User: Here is a bacterial AsnC family transcriptional regulator and a nanobody designed against it, each numbered sequentially along its chain.

Target: MTSELDKLDRRILAIVQKDARRPAELIGADVGLSASAVQRRMARLREEGVITAEVALVDPRRAGRPLTMIVDVEVERERPELLASLKQWIATEPCIQEAWYVTGAGDYVLIVSARDVDDFEALMQRLVAENANVRRFQTRVALSTLKRGMLVPMDPLS

Starting nanobody: QVQLQESGGGTVQPGGSLKLSCSAAPEAGLYITSMGWFRQAPGQEREFVAGILSFNSRTYYADSVKGRFTISRDNAMNAVYLQMNSVKAEDTAVYYCAASTTWDGRRFEKGFDYWGQGTQVTVSS

The predicted pose of the binder on its target:
């Protein structure tokens, strides 16, 4: 039940997704609330888990990780304990930036951020060596970044 | 697409040695996970000979060539080699270089989608 976001919550979220450091006074001026009212709403949004994190976004290329690989992974068996084991392994791998359990021909799609091909190959060797349930993978090299974003559209409630 | 170019074929005496080479030129955006060699004698089905993975250098051999043939890879040259030692008359065939962008842990020899034009190896005295 996540329909508790009101119009002002949505406007605040639209602002803070673009600049989490924006002072409550300025947010309030934008949405028609006092600074203290903004602060209370932000606290509630954090407590309720609507705001899951407040972090800096780093350009991978400037951080020495220009290589992005898109990896389709298929598993042998879809038993809950084996899938949980793979999920845990993925969660601990910092080079795997995103992972999705998907429909279609493959089971998972991984977005890998690597320094170079050697770095990527080391990750894939660990994947295969430490996860016997992995049957197959296929890799595509991202040629360029057209869009990388985490913004959630905040459609207005009429 | 992956362009593959074989070289090194020729005639060799029984018990002799020959080294085949293959270079790969993948199109941008393709990552080659494995390369290998297949062979086909006249009137026969094409059969797997040897293969190698790019990401961990694990090798695979058909039983008929184990201990006699060695596959190796040169990362800097994006190339694969087949060292054929102690050759026998039954090794006479056209040898094809092959590549795959898919790794399959169960059926390694089944996933090759890209093929060279082939190079003839003839074992005769």
């Amino acid at each position: 039940m996540t329909s508790e976001l009101d119009k002002l919550d949505r406007r605040i979220l639209a602002i803070v997704q673009k600049d989490a450091r924006r002072p409550a006074e300025l947010i309030g001026a934008d949405v028609g609330l006092s600074a203290s009212a903004v602060q209370r709403r932000m606290a509630r949004l954090r407590e309720e888990g609507v705001i899951t994190a407040e972090v800096a976004l780093v350009d991978p290329r400037r951080a020495g990780r220009p290589l992005t690989m898109i990896v389709d992974v298929e598993v042998e068996r879809e038993r809950p304990e084996l899938l949980a084991s793979l999920k845990q392994w993925i969660a601990t791998e910092p080079c795997i930036q995103e992972a999705w359990y998907v429909t279609g021909a493959g089971d998972y799609v991984l977005i890998v951020s690597a320094r170079d091909v050697d770095d990527f190959e080391a990750l894939m060797q660990r994947l295969v060596a430490e996860n016997a349930n992995v049957r197959r993978f296929q890799t595509r090299v991202a040629l360029s970044t057209l869009k990388r974003g985490m913004l959630v559209p905040m459609d207005p409630l009429s | 697409q992956v362009q593959l170019q074989e070289s090194g074929g020729g005639t060799v005496q029984p018990g002799g040695s020959l080294k085949l080479s293959c270079s790969a030129a993948p199109e941008a955006g393709l990552y080659i996970t494995s390369m290998g060699w297949f062979r086909q004698a006249p009137g026969q089905e094409r059969e797997f000979v040897a293969g190698i993975l790019s990401f961990n250098s694990r090798t695979y051999y058909a039983d008929s060539v184990k201990g006699r043939f060695t596959i190796s890879r040169d990362n800097a040259m994006n190339a694969v080699y087949l060292q054929m030692n102690s050759v026998k008359a039954e090794d006479t065939a056209v040898y094809y270089c092959a590549a795959s962008t898919t790794w399959d842990g169960r059926r390694f020899e089944k996933g090759f989608d890209y093929w060279g034009q082939g190079t003839q190896v003839t074992v005769s005295s």

How does the nanobody sit?

Advisor: Its CDR3 loop runs along the target strand from Arg135 to Val141, pairing backbones with Arg135 and Phe137. CDR1 and CDR2 place the binder's Tyr31 and Phe55 against the neighbouring target helix, around Glu121. All structures here are computed, and each mutation's effect is inferred from a prediction rather than measured. Each round is compared with the parent, the best design so far.

User: What happens on changing the binder's glycine 105 to proline, in CDR3?

Advisor: Gly105 forms a backbone hydrogen bond with target Arg135. The mutation is predicted to impair binding. Proline rests on target Val128 and Phe137, the pose shifts, and CDR1 loses hydrogen bonds to target Val141 and Glu121. Lacking an amide hydrogen, proline probably cannot sustain the backbone pairing.

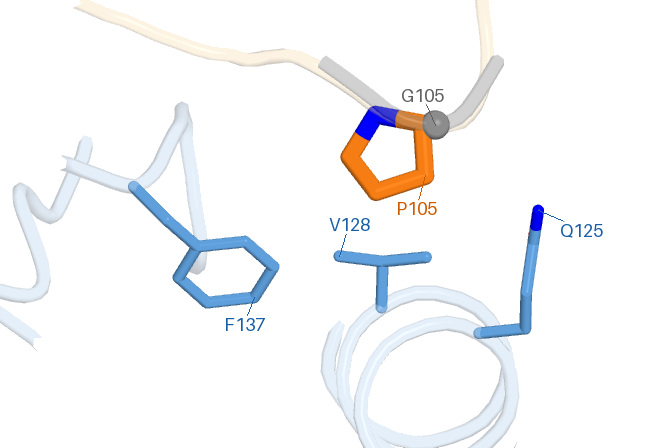
Glycine 105 to proline near target Gln125, Val128 and Phe137, with the old binder overlaid on the new pose (old side chain gray, new orange, target blue). Only one of the repeated predictions is pictured each time, with dashes for its possible hydrogen bonds; only those that persist from model to model count as bonds in the text.

User: How about threonine 101 to isoleucine, tryptophan 103 to phenylalanine and arginine 106 to proline?

Advisor: In CDR3, Thr101 hydrogen-bonds to target Gln138, Trp103 lies across target Val128 and Val134 through Phe137, and Arg106 forms a salt bridge with target Glu76. This variant comes out behind in the prediction. The hydrogen bond and salt bridge disappear, and the smaller ring covers less surface. Any of these losses could matter.

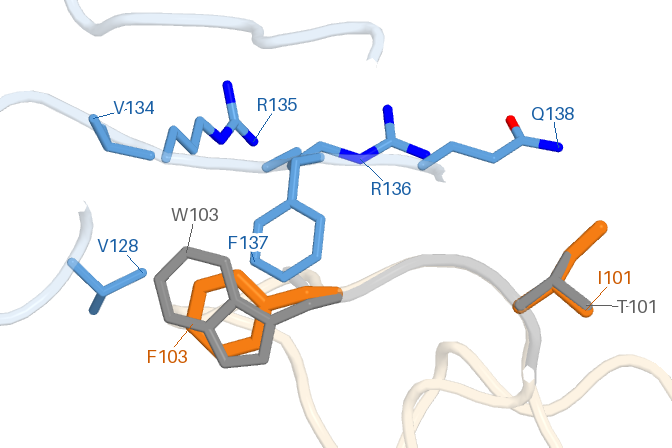
Tryptophan 103 to phenylalanine and threonine 101 to isoleucine, with target Val128 and Val134 through Gln138.

User: And aspartate 104 to asparagine?

Advisor: Asp104 makes salt bridges with target Arg135 and Arg136. By the model, the mutant is less likely to bind. Asparagine only grazes those arginines. It is similar in size but neutral, so the missing charge is the likely cause.

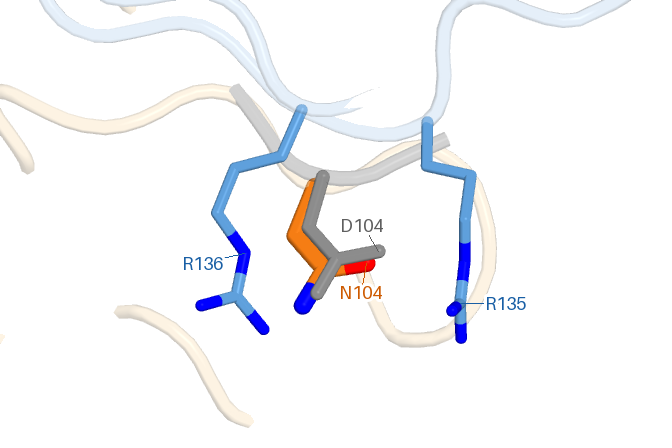
Aspartate 104 to asparagine beside target Arg135 and Arg136.

User: What about phenylalanine 55 to leucine, aspartate 104 to histidine and arginine 107 to lysine?

Advisor: Phe55 nestles between the target helix (Glu121, Met124, Gln125, Val128) and target Phe137. Asp104 pairs with the arginines, while Arg107 just brushes target Arg135. The combination is predicted to destabilize the complex severely. No reliable pose emerges, so new contacts cannot be read. Losing both the ring and the charge is a plausible explanation.

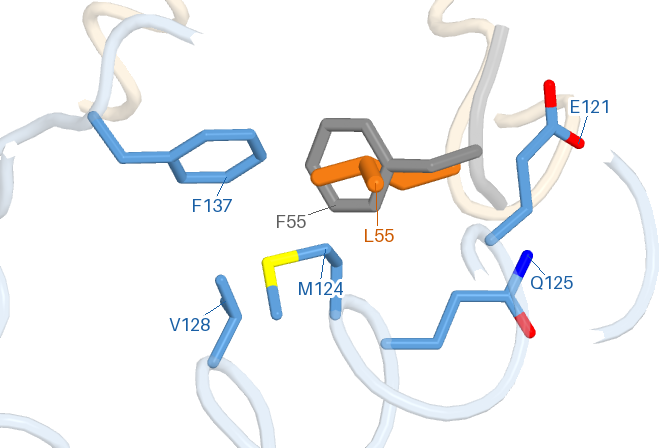
Phenylalanine 55 to leucine, with target Glu121, Met124, Gln125, Val128 and Phe137.

User: What does threonine 101 to leucine do?

Advisor: It replaces the hydroxyl that bonds to target Gln138, and it is predicted to improve binding. Leucine only skims target Phe137 through Thr139, but the binder's Thr102 now bonds to Gln138. The benefit may therefore be indirect, through how the loop settles. Leu101 enters the parent.

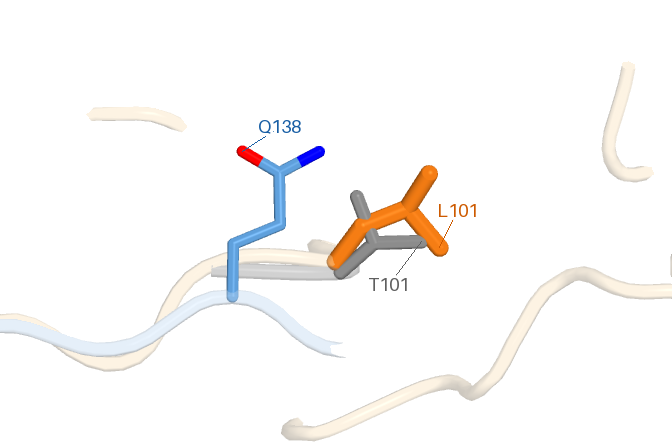
Threonine 101 to leucine beside target Gln138.

User: Now glycine 29 to asparagine, tyrosine 31 to phenylalanine and leucine 101 to threonine?

Advisor: Gly29 pairs backbones with target Val141. Tyr31 lies on target Phe120, Glu121 and Thr139 and hydrogen-bonds to Glu121, while Leu101 makes only light contact. The variant falls far behind in the prediction. Asn29 keeps the pairing, but Phe31, despite wider packing, has no hydroxyl for Glu121. The binder also loses Thr102's bond to Gln138 and Asp104's bridge to Arg135. These polar losses may add up.

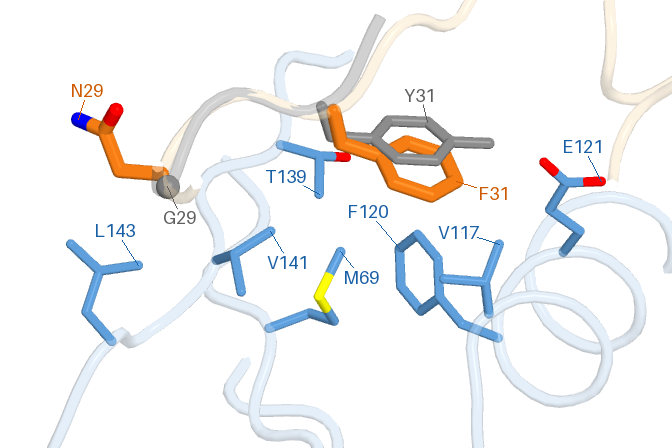
Tyrosine 31 to phenylalanine and glycine 29 to asparagine, with target Met69, Val117, Phe120, Glu121, Thr139, Val141 and Leu143.

User: What of phenylalanine 55 to tryptophan, asparagine 56 to glutamine and aspartate 104 to proline?

Advisor: Phe55 sits between helix and strand, Asn56 leans on target Gln125, and Asp104 holds the target arginines. The model makes this design far less likely to bind, and finds no dependable pose. A bulkier ring, the lost charge or a constrained backbone could each contribute.

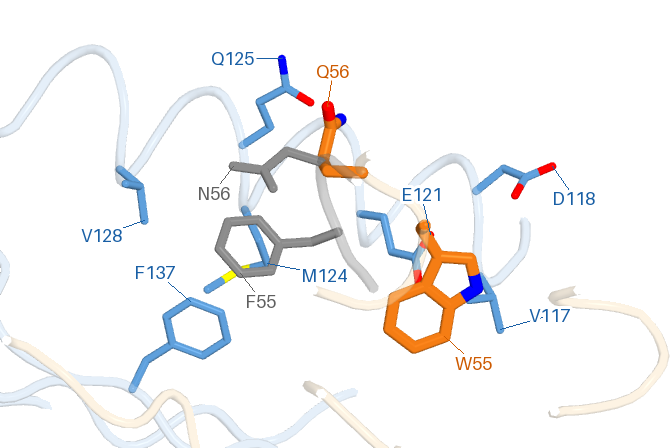
Phenylalanine 55 to tryptophan and asparagine 56 to glutamine, overlaid on the earlier pose near target Glu121, Met124, Gln125, Val128 and Phe137.

User: And phenylalanine 55 to isoleucine alone?

Advisor: The parent's ring reaches from target Glu121 to Val128 and across to Phe137. Predicted binding is greatly impaired. Isoleucine still touches target Met124, Gln125 and Phe137 but loses Glu121 and Val128. A short, branched side chain apparently cannot span this site, even though it is hydrophobic.

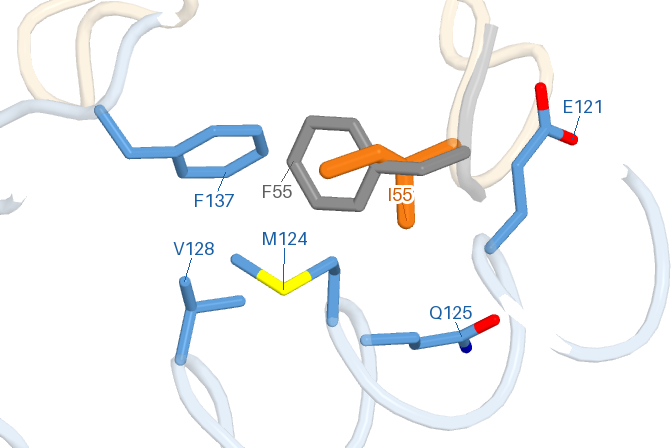
Phenylalanine 55 to isoleucine, with target Glu121, Met124, Gln125, Val128 and Phe137.

User: How do alanine 28 to proline and glycine 105 to serine fare?

Advisor: Ala28 rests on target Leu143, and Gly105 meets target Arg135 through its backbone. Together the mutations are predicted to stabilize the complex. Pro28 keeps the Leu143 contact and may stiffen CDR1. Ser105 preserves the pairing while adding packing and a side-chain hydrogen bond to Arg135's backbone. Either could be responsible, and both carry forward.

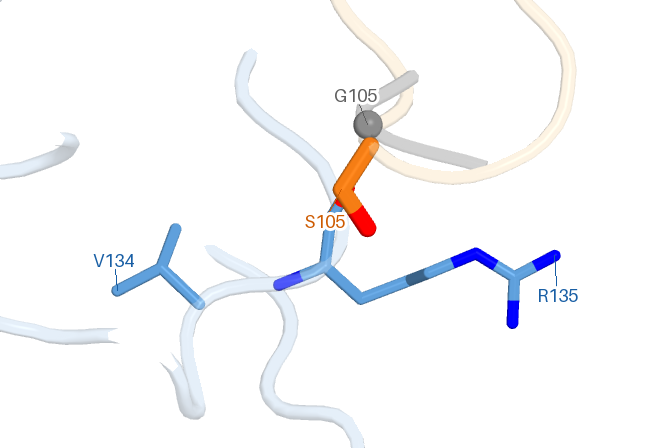
Glycine 105 to serine beside target Val134 and Arg135.

User: What about methionine 35 to valine, serine 57 to glycine and tryptophan 103 to phenylalanine?

Advisor: Met35 and Ser57 have no lasting target contact, whereas Trp103 covers the strand and target Val128. Predicted binding is essentially unchanged, so the parent stays. Phe103 retains target Val128 and Phe137, including the backbone bond, but gives up Val134 through Arg136. A smaller aromatic ring seems sufficient in this combination.

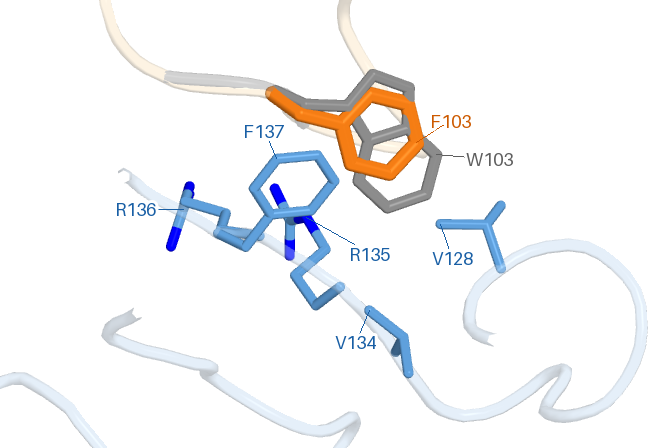
Tryptophan 103 to phenylalanine, with target Val128 and Val134 through Phe137.

User: And threonine 102 to valine?

Advisor: Thr102 lies against target Arg136 and hydrogen-bonds to target Gln138. The mutant comes out level in the prediction and is not kept. Valine has nearly the same shape and packs against both residues, which may offset the lost bond.

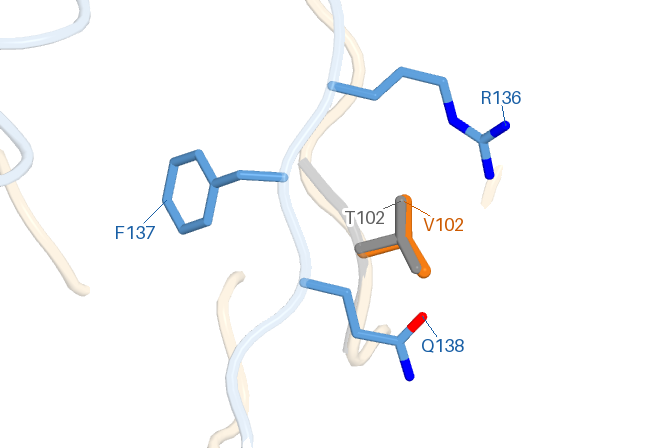
Threonine 102 to valine, with target Arg136, Phe137 and Gln138.

User: What does aspartate 104 to asparagine do in this parent?

Advisor: Asp104 still bridges target Arg135 and Arg136. Here the mutation is predicted to destabilize the complex sharply, leaving no trustworthy pose. That strengthens the inference that this positive patch needs a negative partner.

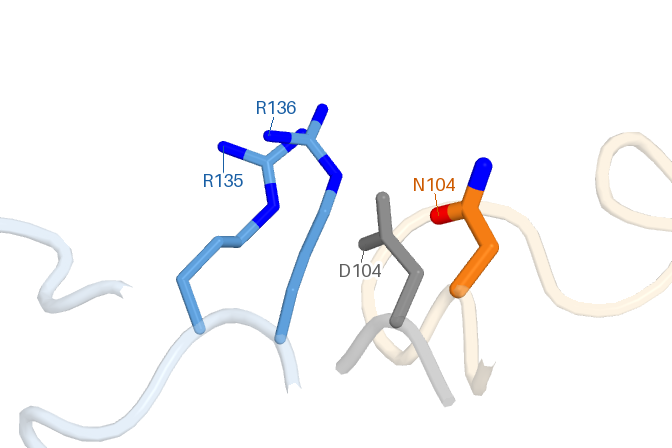
Aspartate 104 to asparagine, overlaid on the earlier pose beside target Arg135 and Arg136.

User: How about threonine 33 to alanine, threonine 102 to valine and serine 105 to arginine?

Advisor: Thr33 grazes target Phe137, Thr102 contacts target Arg136 and Gln138, and Ser105 bonds to target Arg135. This design is more likely to bind, by the model, and becomes the parent. Ala33 makes no steady contact, and Val102 packs as it did alone. Arg105 keeps the pairing and hydrogen-bonds to the target backbone at Val128, Asn131, Ala132 and Val134. Its guanidinium suits the carbonyls exposed where a helix ends, making it the likeliest contributor, though no variant isolates it.

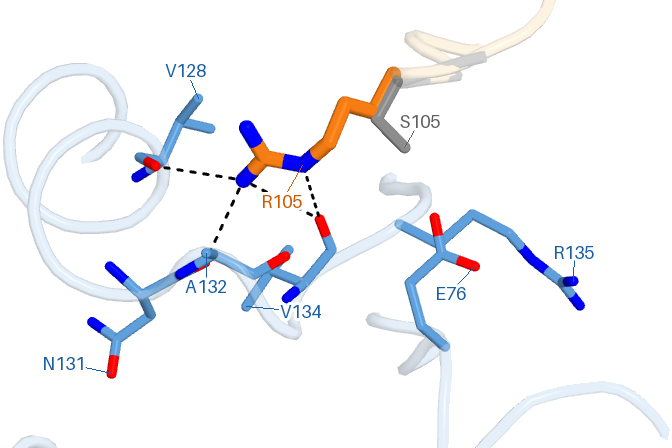
Serine 105 to arginine, with target Glu76, Val128, Asn131, Ala132, Val134 and Arg135.

User: And arginine 106 to tyrosine?

Advisor: Arg106 forms the salt bridge with target Glu76. The prediction shows no real change, and arginine stays. Tyrosine hydrogen-bonds to Glu76 and packs against it and target Arg135, so a neutral donor can apparently substitute for the charge.

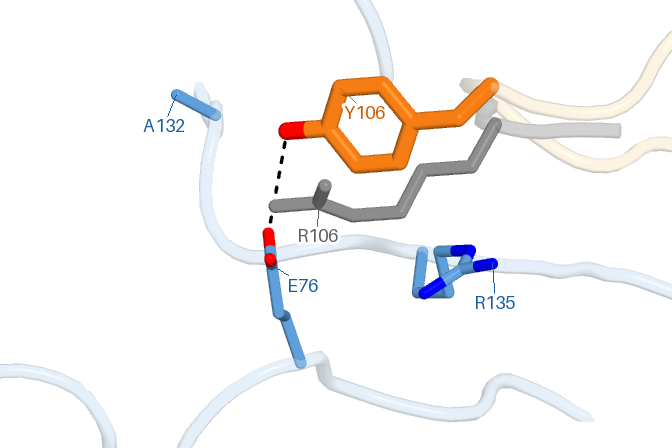
Arginine 106 to tyrosine, with target Glu76, Ala132 and Arg135.

User: What happens with leucine 101 to glutamine, valine 102 to serine and tryptophan 103 to valine?

Advisor: Leu101 skims the target strand, Val102 rests on target Arg136 and Gln138, and Trp103 reaches from the strand to target Val128. The variant is predicted to impair binding heavily. Gln101 gains hydrogen bonds to target Thr139, but Ser102 loses Arg136 and Val103 retains only target Phe137. CDR1 also releases target Val141 and Leu143. The new bonds probably cannot repay so much lost contact.

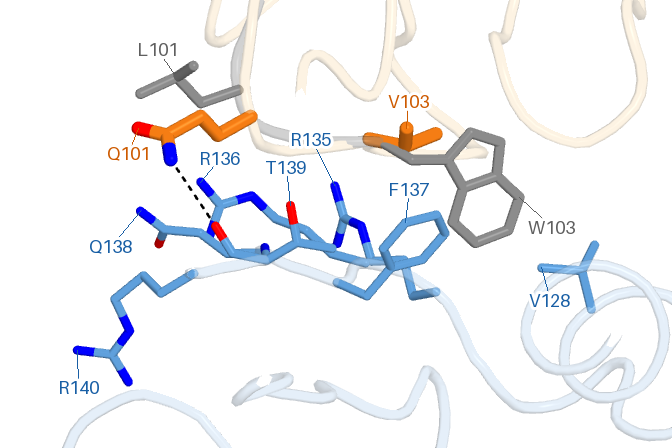
Tryptophan 103 to valine and leucine 101 to glutamine, with target Val128 and Arg135 through Arg140.

User: What about proline 28 to alanine with asparagine 56 to lysine?

Advisor: Pro28 touches target Leu143, and Asn56 now hydrogen-bonds to target Gln125. The pair trails the parent in the prediction. Both new residues still touch those partners, but the hydrogen bond is gone. That loss or a looser CDR1 might explain it.

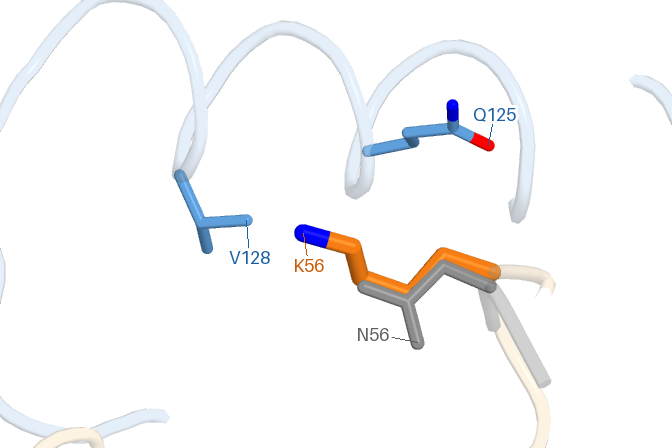
Asparagine 56 to lysine near target Gln125 and Val128.

User: And phenylalanine 55 to tyrosine?

Advisor: Phe55 lies against target Glu121, Met124, Gln125, Val128 and Phe137. The model rates the mutant less likely to bind. Tyrosine picks up target Phe120 but loses Gln125 and Val128, suggesting that the added hydroxyl displaces the ring.

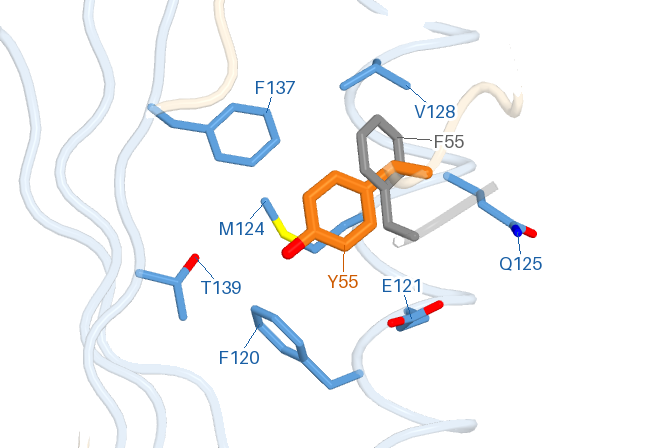
Phenylalanine 55 to tyrosine, with target Phe120, Glu121, Met124, Gln125, Val128, Phe137 and Thr139.

User: Which design is best overall?

Advisor: The one carrying Pro28, Ala33, Leu101, Val102 and Arg105. It comes out far ahead of the start in the prediction, with a confidently modelled interface.

Its sequence is: QVQLQESGGGTVQPGGSLKLSCSAAPEPGLYIASMGWFRQAPGQEREFVAGILSFNSRTYYADSVKGRFTISRDNAMNAVYLQMNSVKAEDTAVYYCAASLVWDRRRFEKGFDYWGQGTQVTVSS

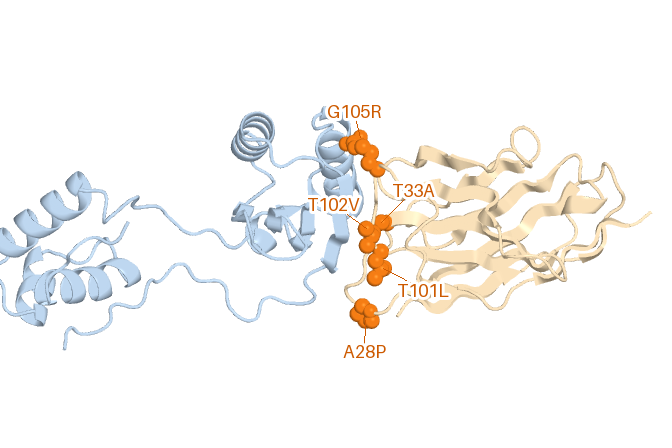
The final complex, with target pale blue, binder pale orange and side chains differing from the start as orange spheres.

User: So what does this target want from a binder?

Advisor: The predictions favor phenylalanine at binder position 55, between target Met124, Val128 and Phe137, and aspartate at 104, facing target Arg135 and Arg136. They favor an aromatic ring at 103, and a residue at 105 that preserves backbone pairing, with arginine also reaching the helix end.

Leucine is preferred to threonine at 101. Position 102 accepts threonine or valine, and 106 accepts arginine or tyrosine opposite target Glu76. Pro28, Gly29, Tyr31 and Asn56 hold the remaining contacts, though their mutations appear only in combinations.

The predictions argue against neutralizing Asp104, replacing Phe55 with a branched or hydroxyl-bearing side chain, putting proline at 105 and, less certainly, shrinking Trp103 to a small aliphatic residue.